# A minibinder for a cellobiose-specific IIB component-like protein

The target was a bacterial PTS system cellobiose-specific IIB component-like protein: MNILLVCGAGMSTSMLVQRIEKYAKSKNINATIEAIAETRLSEVIDRFDVVLLAPQSRFNKKRLEEITKPKGIPIEIINTIDYGTMNGEKVLQLAINAFNNKSSI

The starting binder had 66 residues in three helices: NQALDVLREFMERGDPKELRDFVKDVGYLYAEYKKENGEDDEDMRILRELYEAAIPAYDRMIRRNN

Predicted complex (target, then binder):
């Protein structure tokens, strides 16, 4: 499962990516995470199964869905507390839930 | 405390620009959460404590790098 974390310019996402990867590895979950600026979403989206949107960018969800929805790739907003505290477990669980719900379609 | 572990990890990485961006992110999230949920909330307290701890951590990192 390939996770794309979409954030605004200058956001501190490398730590969150590392924490997600660490938690996934500890649970033997096959997940890869990459963070990008939202302006690059259309360039890379085809490589990913699920998009997680940073809460600071939550108002952009409808616009980003114009890119993700035609490709059948779910996009979900990360909970504000989970993002701010860099809770890798809960952020990974959000991605898994979104991915599994896509599979049920 | 998971919030303090985040700041400890930023201090270990030693990149002041990265921690500065985190301070900005947490401050923004705190302001947004407060507007949406009010001030008397456990999650608001967590964000406030994290923001208030991140500022002196950034100051300490800058002093170490200078």
């Amino acid at each position: 499962m390939n996770i794309l974390l979409v954030c605004g310019a200058g956001m501190s996402t490398s730590m969150l990516v590392q924490r997600i990867e660490k938690y996934a590895k500890s649970k033997n979950i096959n997940a890869t995470i990459e963070a990008i600026a939202e302006t690059r979403l259309s360039e890379v989206i085809d490589r990913f199964d699920v998009v997680l949107l940073a809460p600071q960018s939550r108002f952009n969800k409808k616009r980003l869905e114009e890119i993700t929805k035609p490709k059948g790739i779910p996009i979900e907003i990360i909970n504000t507390i989970d993002y701010g505290t860099m809770n890798g477990e809960k952020v990974l669980q959000l991605a898994i839930n979104a991915f599994n719900n896509k599979s049920s379609i | 405390n998971q919030a303090l572990d985040v700041l400890r990890e930023f201090m270990e990485r030693g990149d002041p620009k990265e921690l500065r961006d985190f301070v900005k992110d947490v401050g923004y999230l705190y302001a947004e959460y407060k507007k949406e949920n009010g001030e008397d909330d456990e999650d608001m307290r967590i964000l406030r404590e994290l923001y208030e701890a991140a500022i002196p951590a950034y100051d300490r990192m800058i002093r170490r790098n200078n």

At the site, binder helix 1 lay against target Met15, Arg19 and Met86. Helix 2 ran from the target's Ser12 loop past Pro55, Gln56 and Tyr83 to Arg58, and helix 3 covered target Ile81 and Thr85. All structures and binding outcomes here are predictions, with no experimental measurements behind them.

Each round was made from, and compared with, the parent sequence, the best design up to that point. Substitutions always refer to the binder.

Round 1. Arg13→Tyr/Phe22→Asp/Glu32→Arg altered an arginine that hydrogen-bonded to target Ser14 and Gln18, a ring resting on target Met86, and a salt-bridge partner of target Arg58. Predicted affinity decreased sharply. No reliable binding mode emerged, plausibly because a carboxylate now faced methionine and a positive charge faced arginine.

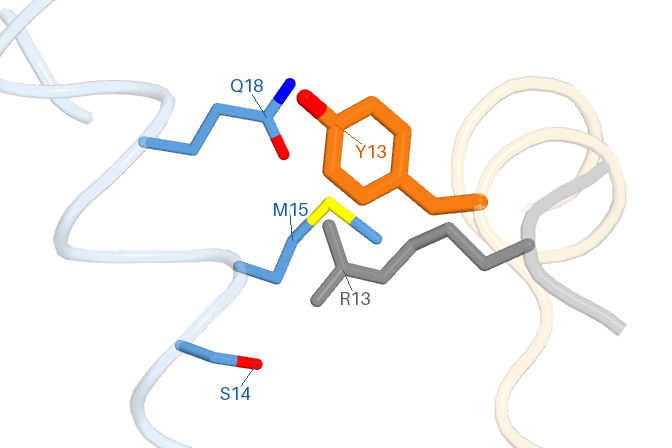
Arg13→Tyr overlaid on the parent's pose, with the old side chain gray, the new one orange, and target Ser14, Met15 and Gln18 blue. In every panel, a dashed line is a polar contact in that particular model; the text goes by what most predictions agree on, which may be fewer bonds.

Round 2. In Phe10→Tyr/Asp21→Asn/Phe22→Val, the two phenylalanines had touched target Met15 and Met86, respectively, while the aspartate grazed target Gly10 and Ser12. The variant was expected to be a weaker binder. Its placement was uncertain; an added hydroxyl and a lost ring may have covered the methionines less well.

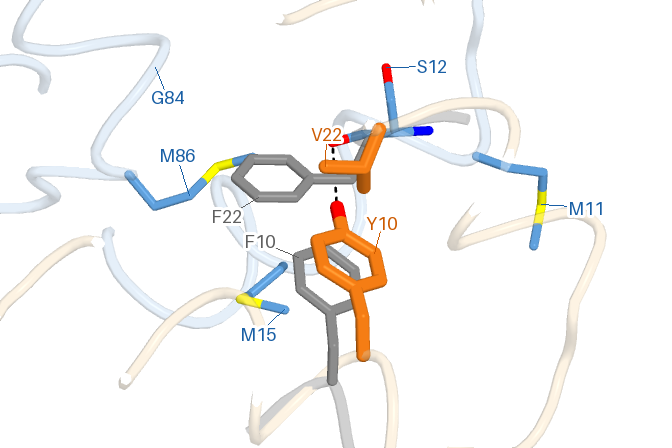
Phe10→Tyr/Phe22→Val near target Met15, Gly84 and Met86.

Round 3. Asp5→Asn/Glu36→Arg removed one acid that brushed target Arg19 and another paired with target Arg58. Predicted affinity was essentially unchanged, and the parent sequence was retained. Binder Arg36 sat near the like-charged target Arg58, and Val6 gained contact with target Thr85. The lost salt bridge seemed dispensable, perhaps because binder Glu32 remained.

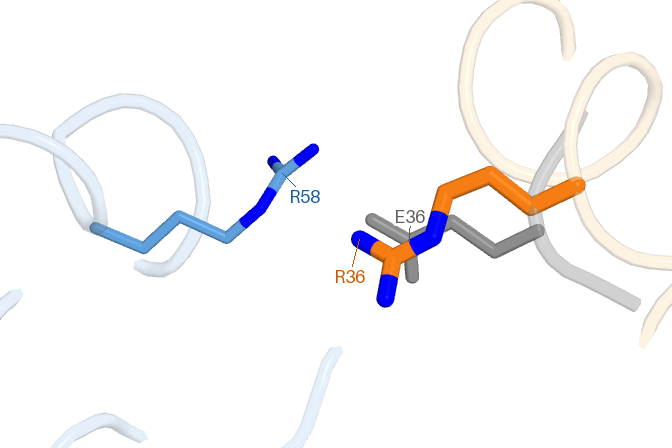
Glu36→Arg beside target Arg58.

Round 4. Phe22→Tyr/Val26→Met changed the ring on target Met86 and a valine that scarcely reached target Gly84. Predicted affinity increased, and both substitutions were carried forward. Tyr22 preserved the methionine contact and hydrogen-bonded to the backbone of target Gly84, while Met26 packed against that glycine and Val6 met target Thr85. Glycine leaves its backbone accessible, which probably suited the hydroxyl, the longer side chain, or both.

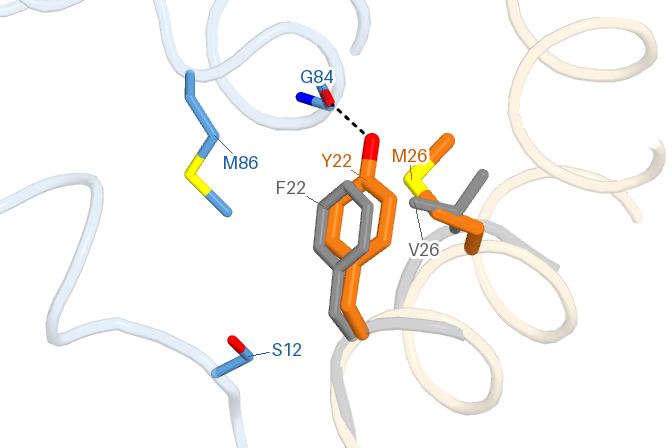
Phe22→Tyr/Val26→Met with target Ser12, Gly84 and Met86.

Round 5. Val6→Asp/Leu29→His/Glu32→Tyr/Glu36→Lys came next. Val6 had touched target Thr85 and Met86, Leu29 had nestled among target Pro55, Gln56, Thr80 and Tyr83, and both glutamates had paired with target Arg58. The result was far inferior by the score and could not be positioned reliably. Likely costs were polar groups at packing positions and the loss of both acids.

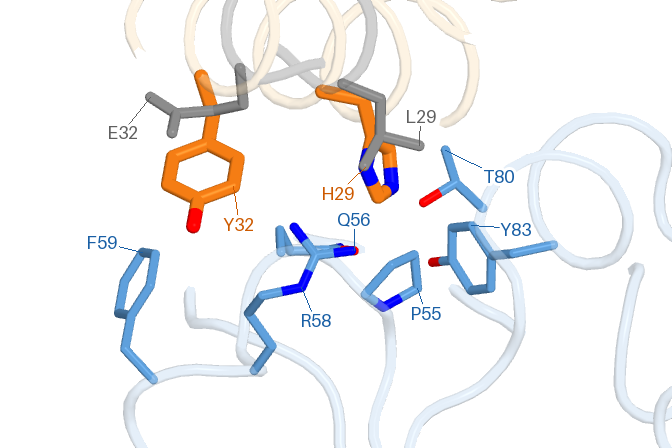
Leu29→His/Glu32→Tyr among target Pro55, Gln56, Arg58 and Tyr83.

Round 6. Asp25→Gln/Tyr28→Ile/Glu36→Phe/Leu47→Tyr replaced, in order, the partners of the target's Met11 and Ser12 backbone, its Gln56, its Arg58, and its Thr80 and Ile81. A weaker binder was predicted. Without a dependable pose the cause remained open, although losing the aspartate's backbone hydrogen bond may have contributed.

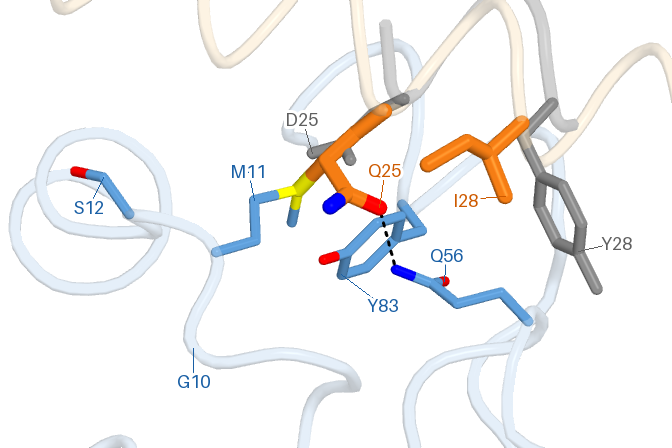
Asp25→Gln/Tyr28→Ile near target Met11, Ser12 and Gln56.

Round 7. Before Gln2→Ile/Leu7→Ala/Asp43→Asn/Arg60→Glu, Gln2 had skimmed target Thr85 and Asn87, Asp43 had rested on target Ile81, and the others had no lasting contact. The variant was superior by the score and became the parent sequence. Ile2 packed against target Thr85, and Asn43 stayed on target Ile81. Binder Phe10, Tyr22 and Met26 gained packing on target Met86, Gly84 and Tyr83, respectively, while Val6 left target Met86 and Tyr33 left target Thr80. Better coverage of Thr85's methyl group may have helped, but no substitution was tested alone.

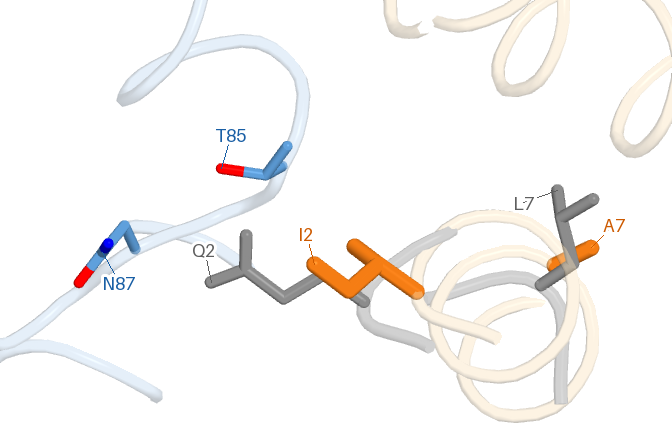
Gln2→Ile/Leu7→Ala with target Thr85 and Asn87.

Round 8. Glu9→Trp/Asp25→Leu/Glu36→Tyr exchanged three acids. Glu9 had lain on target Met15 and paired with target Arg19, Asp25 had hydrogen-bonded to target Gln56 and Tyr83, and Glu36 had paired with target Arg58. There was a large decrease in predicted affinity. The complex was poorly defined, presumably because bulky neutral groups could not replace those polar interactions.

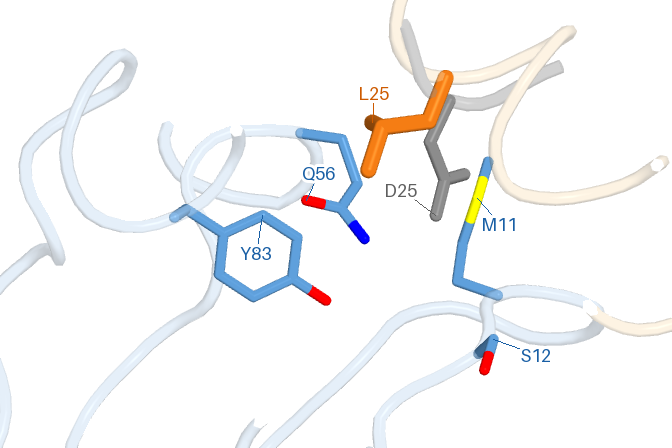
Asp25→Leu among target Met11, Ser12, Gln56 and Tyr83.

Round 9. Of the residues changed in Val6→Ile/Tyr51→His/Met61→Leu, only the valine had steadily touched the target, at Thr85. This design was expected to be a stronger binder, and all three substitutions were kept. Ile6 held the same contact, while Tyr22 lost its packing against target Gly84 but retained the hydrogen bond. The contacts did not explain the gain.

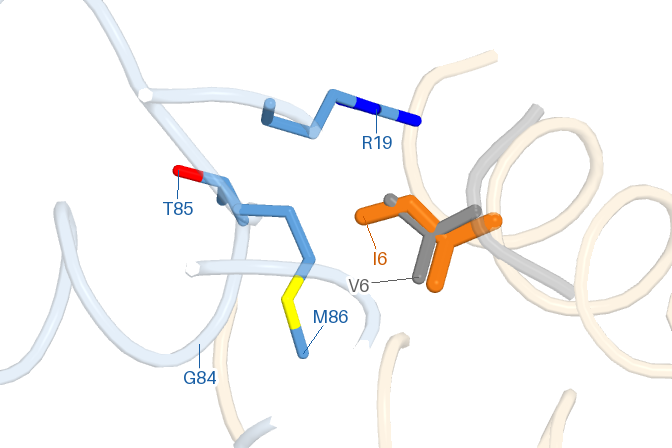
Val6→Ile near target Arg19, Thr85 and Met86.

Round 10. Ile6→Leu/Phe10→Val/Asn43→Val reshaped the side chains lying, respectively, on the target's Thr85, its Met15 and Met86, and its Ile81. Predicted affinity decreased greatly, and no convincing arrangement was found. Valine was perhaps too short to span both methionines, though the other substitutions could also have mattered.

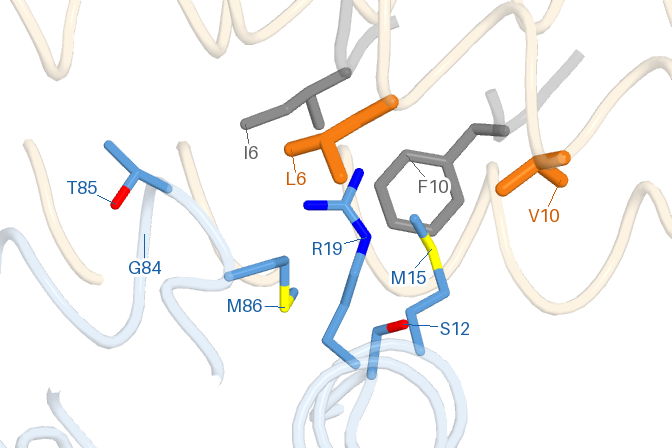
Ile6→Leu/Phe10→Val with target Met15, Thr85 and Met86.

Round 11. Ile6→Trp/Glu9→Tyr/Ile46→Asn affected isoleucines on target Thr85 and Ile81, along with the glutamate at target Met15 and Arg19. A much weaker binder was expected. Its orientation was unresolved; crowding by tryptophan, the missing salt bridge and reduced nonpolar packing were all possible causes.

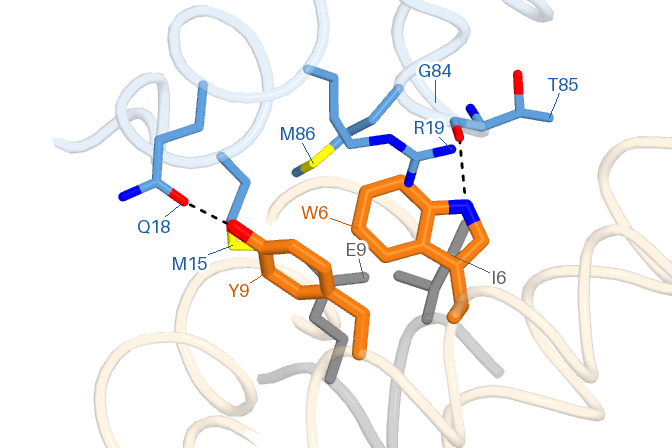
Ile6→Trp/Glu9→Tyr near target Met15, Arg19 and Thr85.

Round 12. In Asp25→Glu/Leu29→Arg/Leu47→Arg, the aspartate had hydrogen-bonded to target Ser12, Gln56 and Tyr83. Leu29 had occupied the patch around target Pro55, and Leu47 had covered target Thr80 and Ile81. By the score, the variant was markedly inferior. It had no trustworthy pose, consistent with the cost of burying charges where leucines had packed, or with a poor fit of the longer acid.

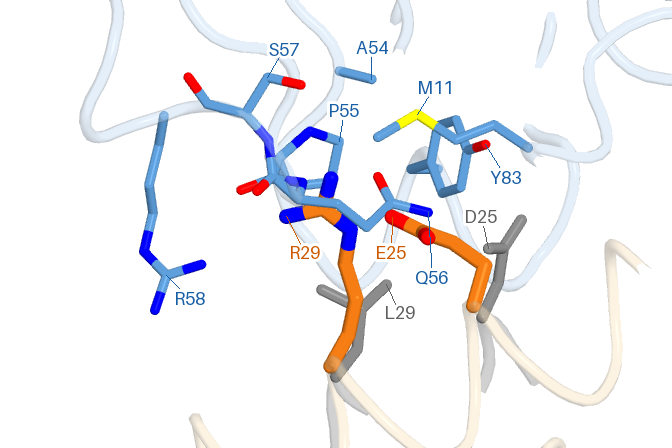
Asp25→Glu/Leu29→Arg overlaid on the parent's pose, near target Pro55, Gln56, Arg58 and Tyr83.

Round 13. Glu9→Asp/Asn43→Gly/Leu47→Val/Leu50→Ala shortened the partner of target Arg19 and the helix 3 residues covering target Thr80, Ile81, Gly84 and Thr85. Predicted affinity decreased steeply, with no clear binding geometry. The shorter side chains may have fallen out of reach, and glycine may have loosened the helix.

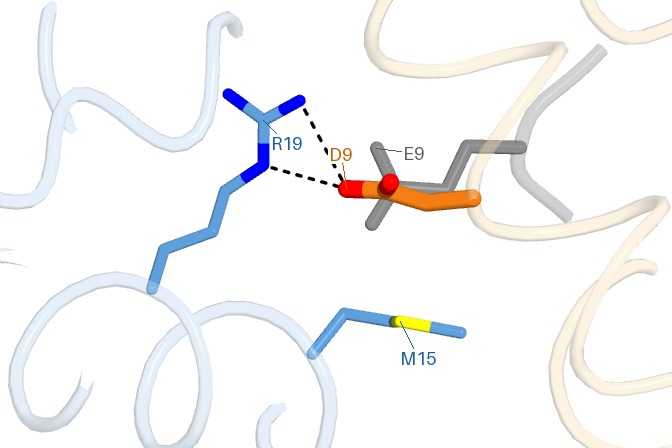
Glu9→Asp beside target Met15 and Arg19.

Round 14. Glu9→Leu/Arg13→Thr/Asp21→Gln/Leu50→Asn involved all three helices. Glu9 and Arg13 had both touched target Met15 while bonding to its polar neighbors, Asp21 had lain against target Gly10 and Ser12, and Leu50 against target Gly84 and Thr85. The design was expected to be a far weaker binder. Its contacts were indeterminate, but leucine could form no salt bridge, and threonine probably lacked arginine's reach.

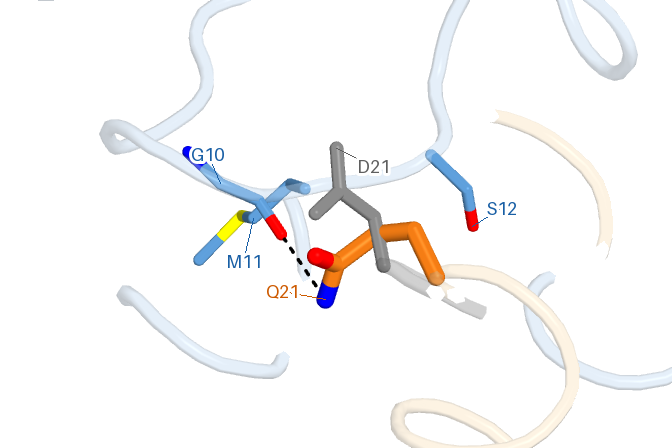
Asp21→Gln with target Gly10, Met11 and Ser12.

Round 15. Phe10→Ser/Asp25→Asn/Leu47→Tyr changed the ring across target Met15 and Met86, the acid bonded to target Ser12, Gln56 and Tyr83, and the leucine on target Thr80 and Ile81. It proved greatly inferior by the score and could not be placed with confidence. Serine likely left the methionines uncovered, though its effect was not isolated.

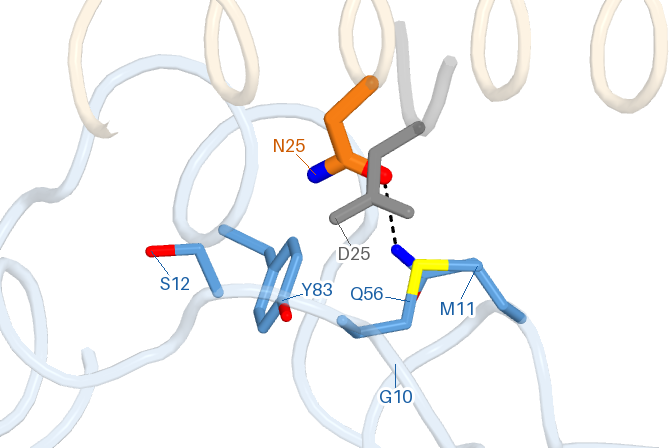
Asp25→Asn near target Ser12, Gln56 and Tyr83.

Round 16. Lys17→Arg/Asp41→Arg/Met44→Ile concerned residues with no persistent target contact. Predicted affinity increased, making this the parent sequence. The new residues made no steady contact either. Binder Tyr33 regained target Thr80, while Asp25 lost its bond to target Tyr83 and Ile46 left target Ile81. These shifts offered no clear explanation; an effect on the binder's own fold was possible.

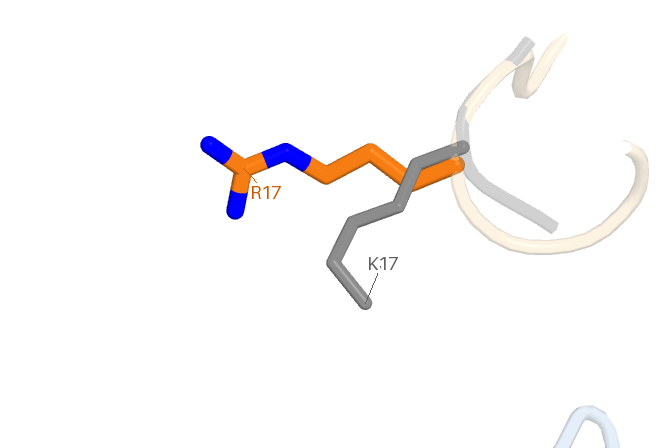
Lys17→Arg, with no target residue near enough to draw.

Round 17. Phe10→Trp/Arg13→Val/Asn43→Tyr replaced the ring on target Met15 and Met86, the arginine engaging target Ser14, Met15 and Gln18, and the asparagine on target Ile81. Predicted affinity decreased sharply. Trp10 and Tyr43 kept their predecessors' partners, but Val13 only grazed target Met15. Binder Ile6 reached target Met86 and Tyr33 bonded to target Arg58, while Leu29 left target Thr80. The added contacts apparently could not offset the losses, among which the arginine's hydrogen bonds stood out.

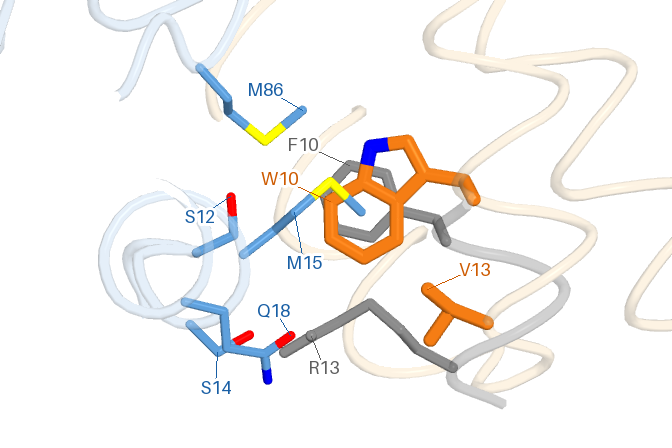
Phe10→Trp/Arg13→Val with target Ser14, Met15, Gln18 and Met86.

The best design came from round 16, incorporated the substitutions of rounds 4, 7 and 9, and was expected to be a much stronger binder than the start: NIALDIAREFMERGDPRELRDYVKDMGYLYAEYKKENGEDRENIRILRELHEAAIPAYDELIRRNN

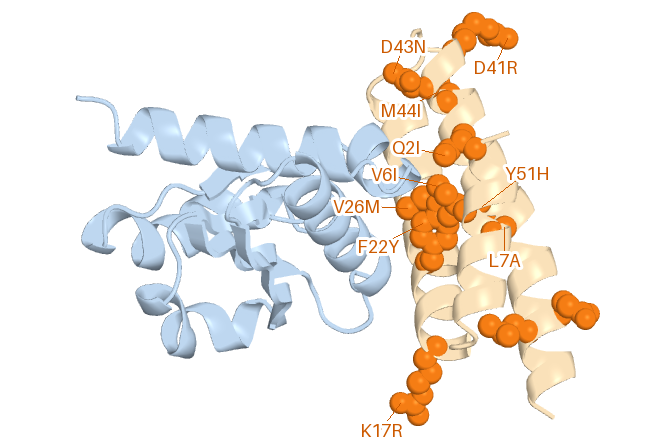
The final complex, with the target pale blue, the binder pale orange, and side chains that differ from the start as orange spheres.

The predictions favored a nonpolar core for this interface: binder Phe10 across target Met15 and Met86, Leu29 against target Pro55 and Tyr83, and Leu47 and Leu50 along the target helix from Thr80 to Thr85. Several gains accompanied slightly larger or more nonpolar side chains around target Gly84 and Thr85, namely isoleucines at binder positions 2 and 6, methionine at 26, and a hydrogen-bonding tyrosine at 22.

Around that core, they favored complementary polar groups: binder Glu9 for target Arg19, Arg13 for target Ser14 and Gln18, Asp25 for target Gln56, and Glu32 for target Arg58, with Glu36 apparently optional. They disfavored designs that put charges at packing positions, shrank the main nonpolar side chains, or replaced the polar residues at 9, 13, 25 and 32. Because substitutions always came in groups, each preference for a single position remains an inference.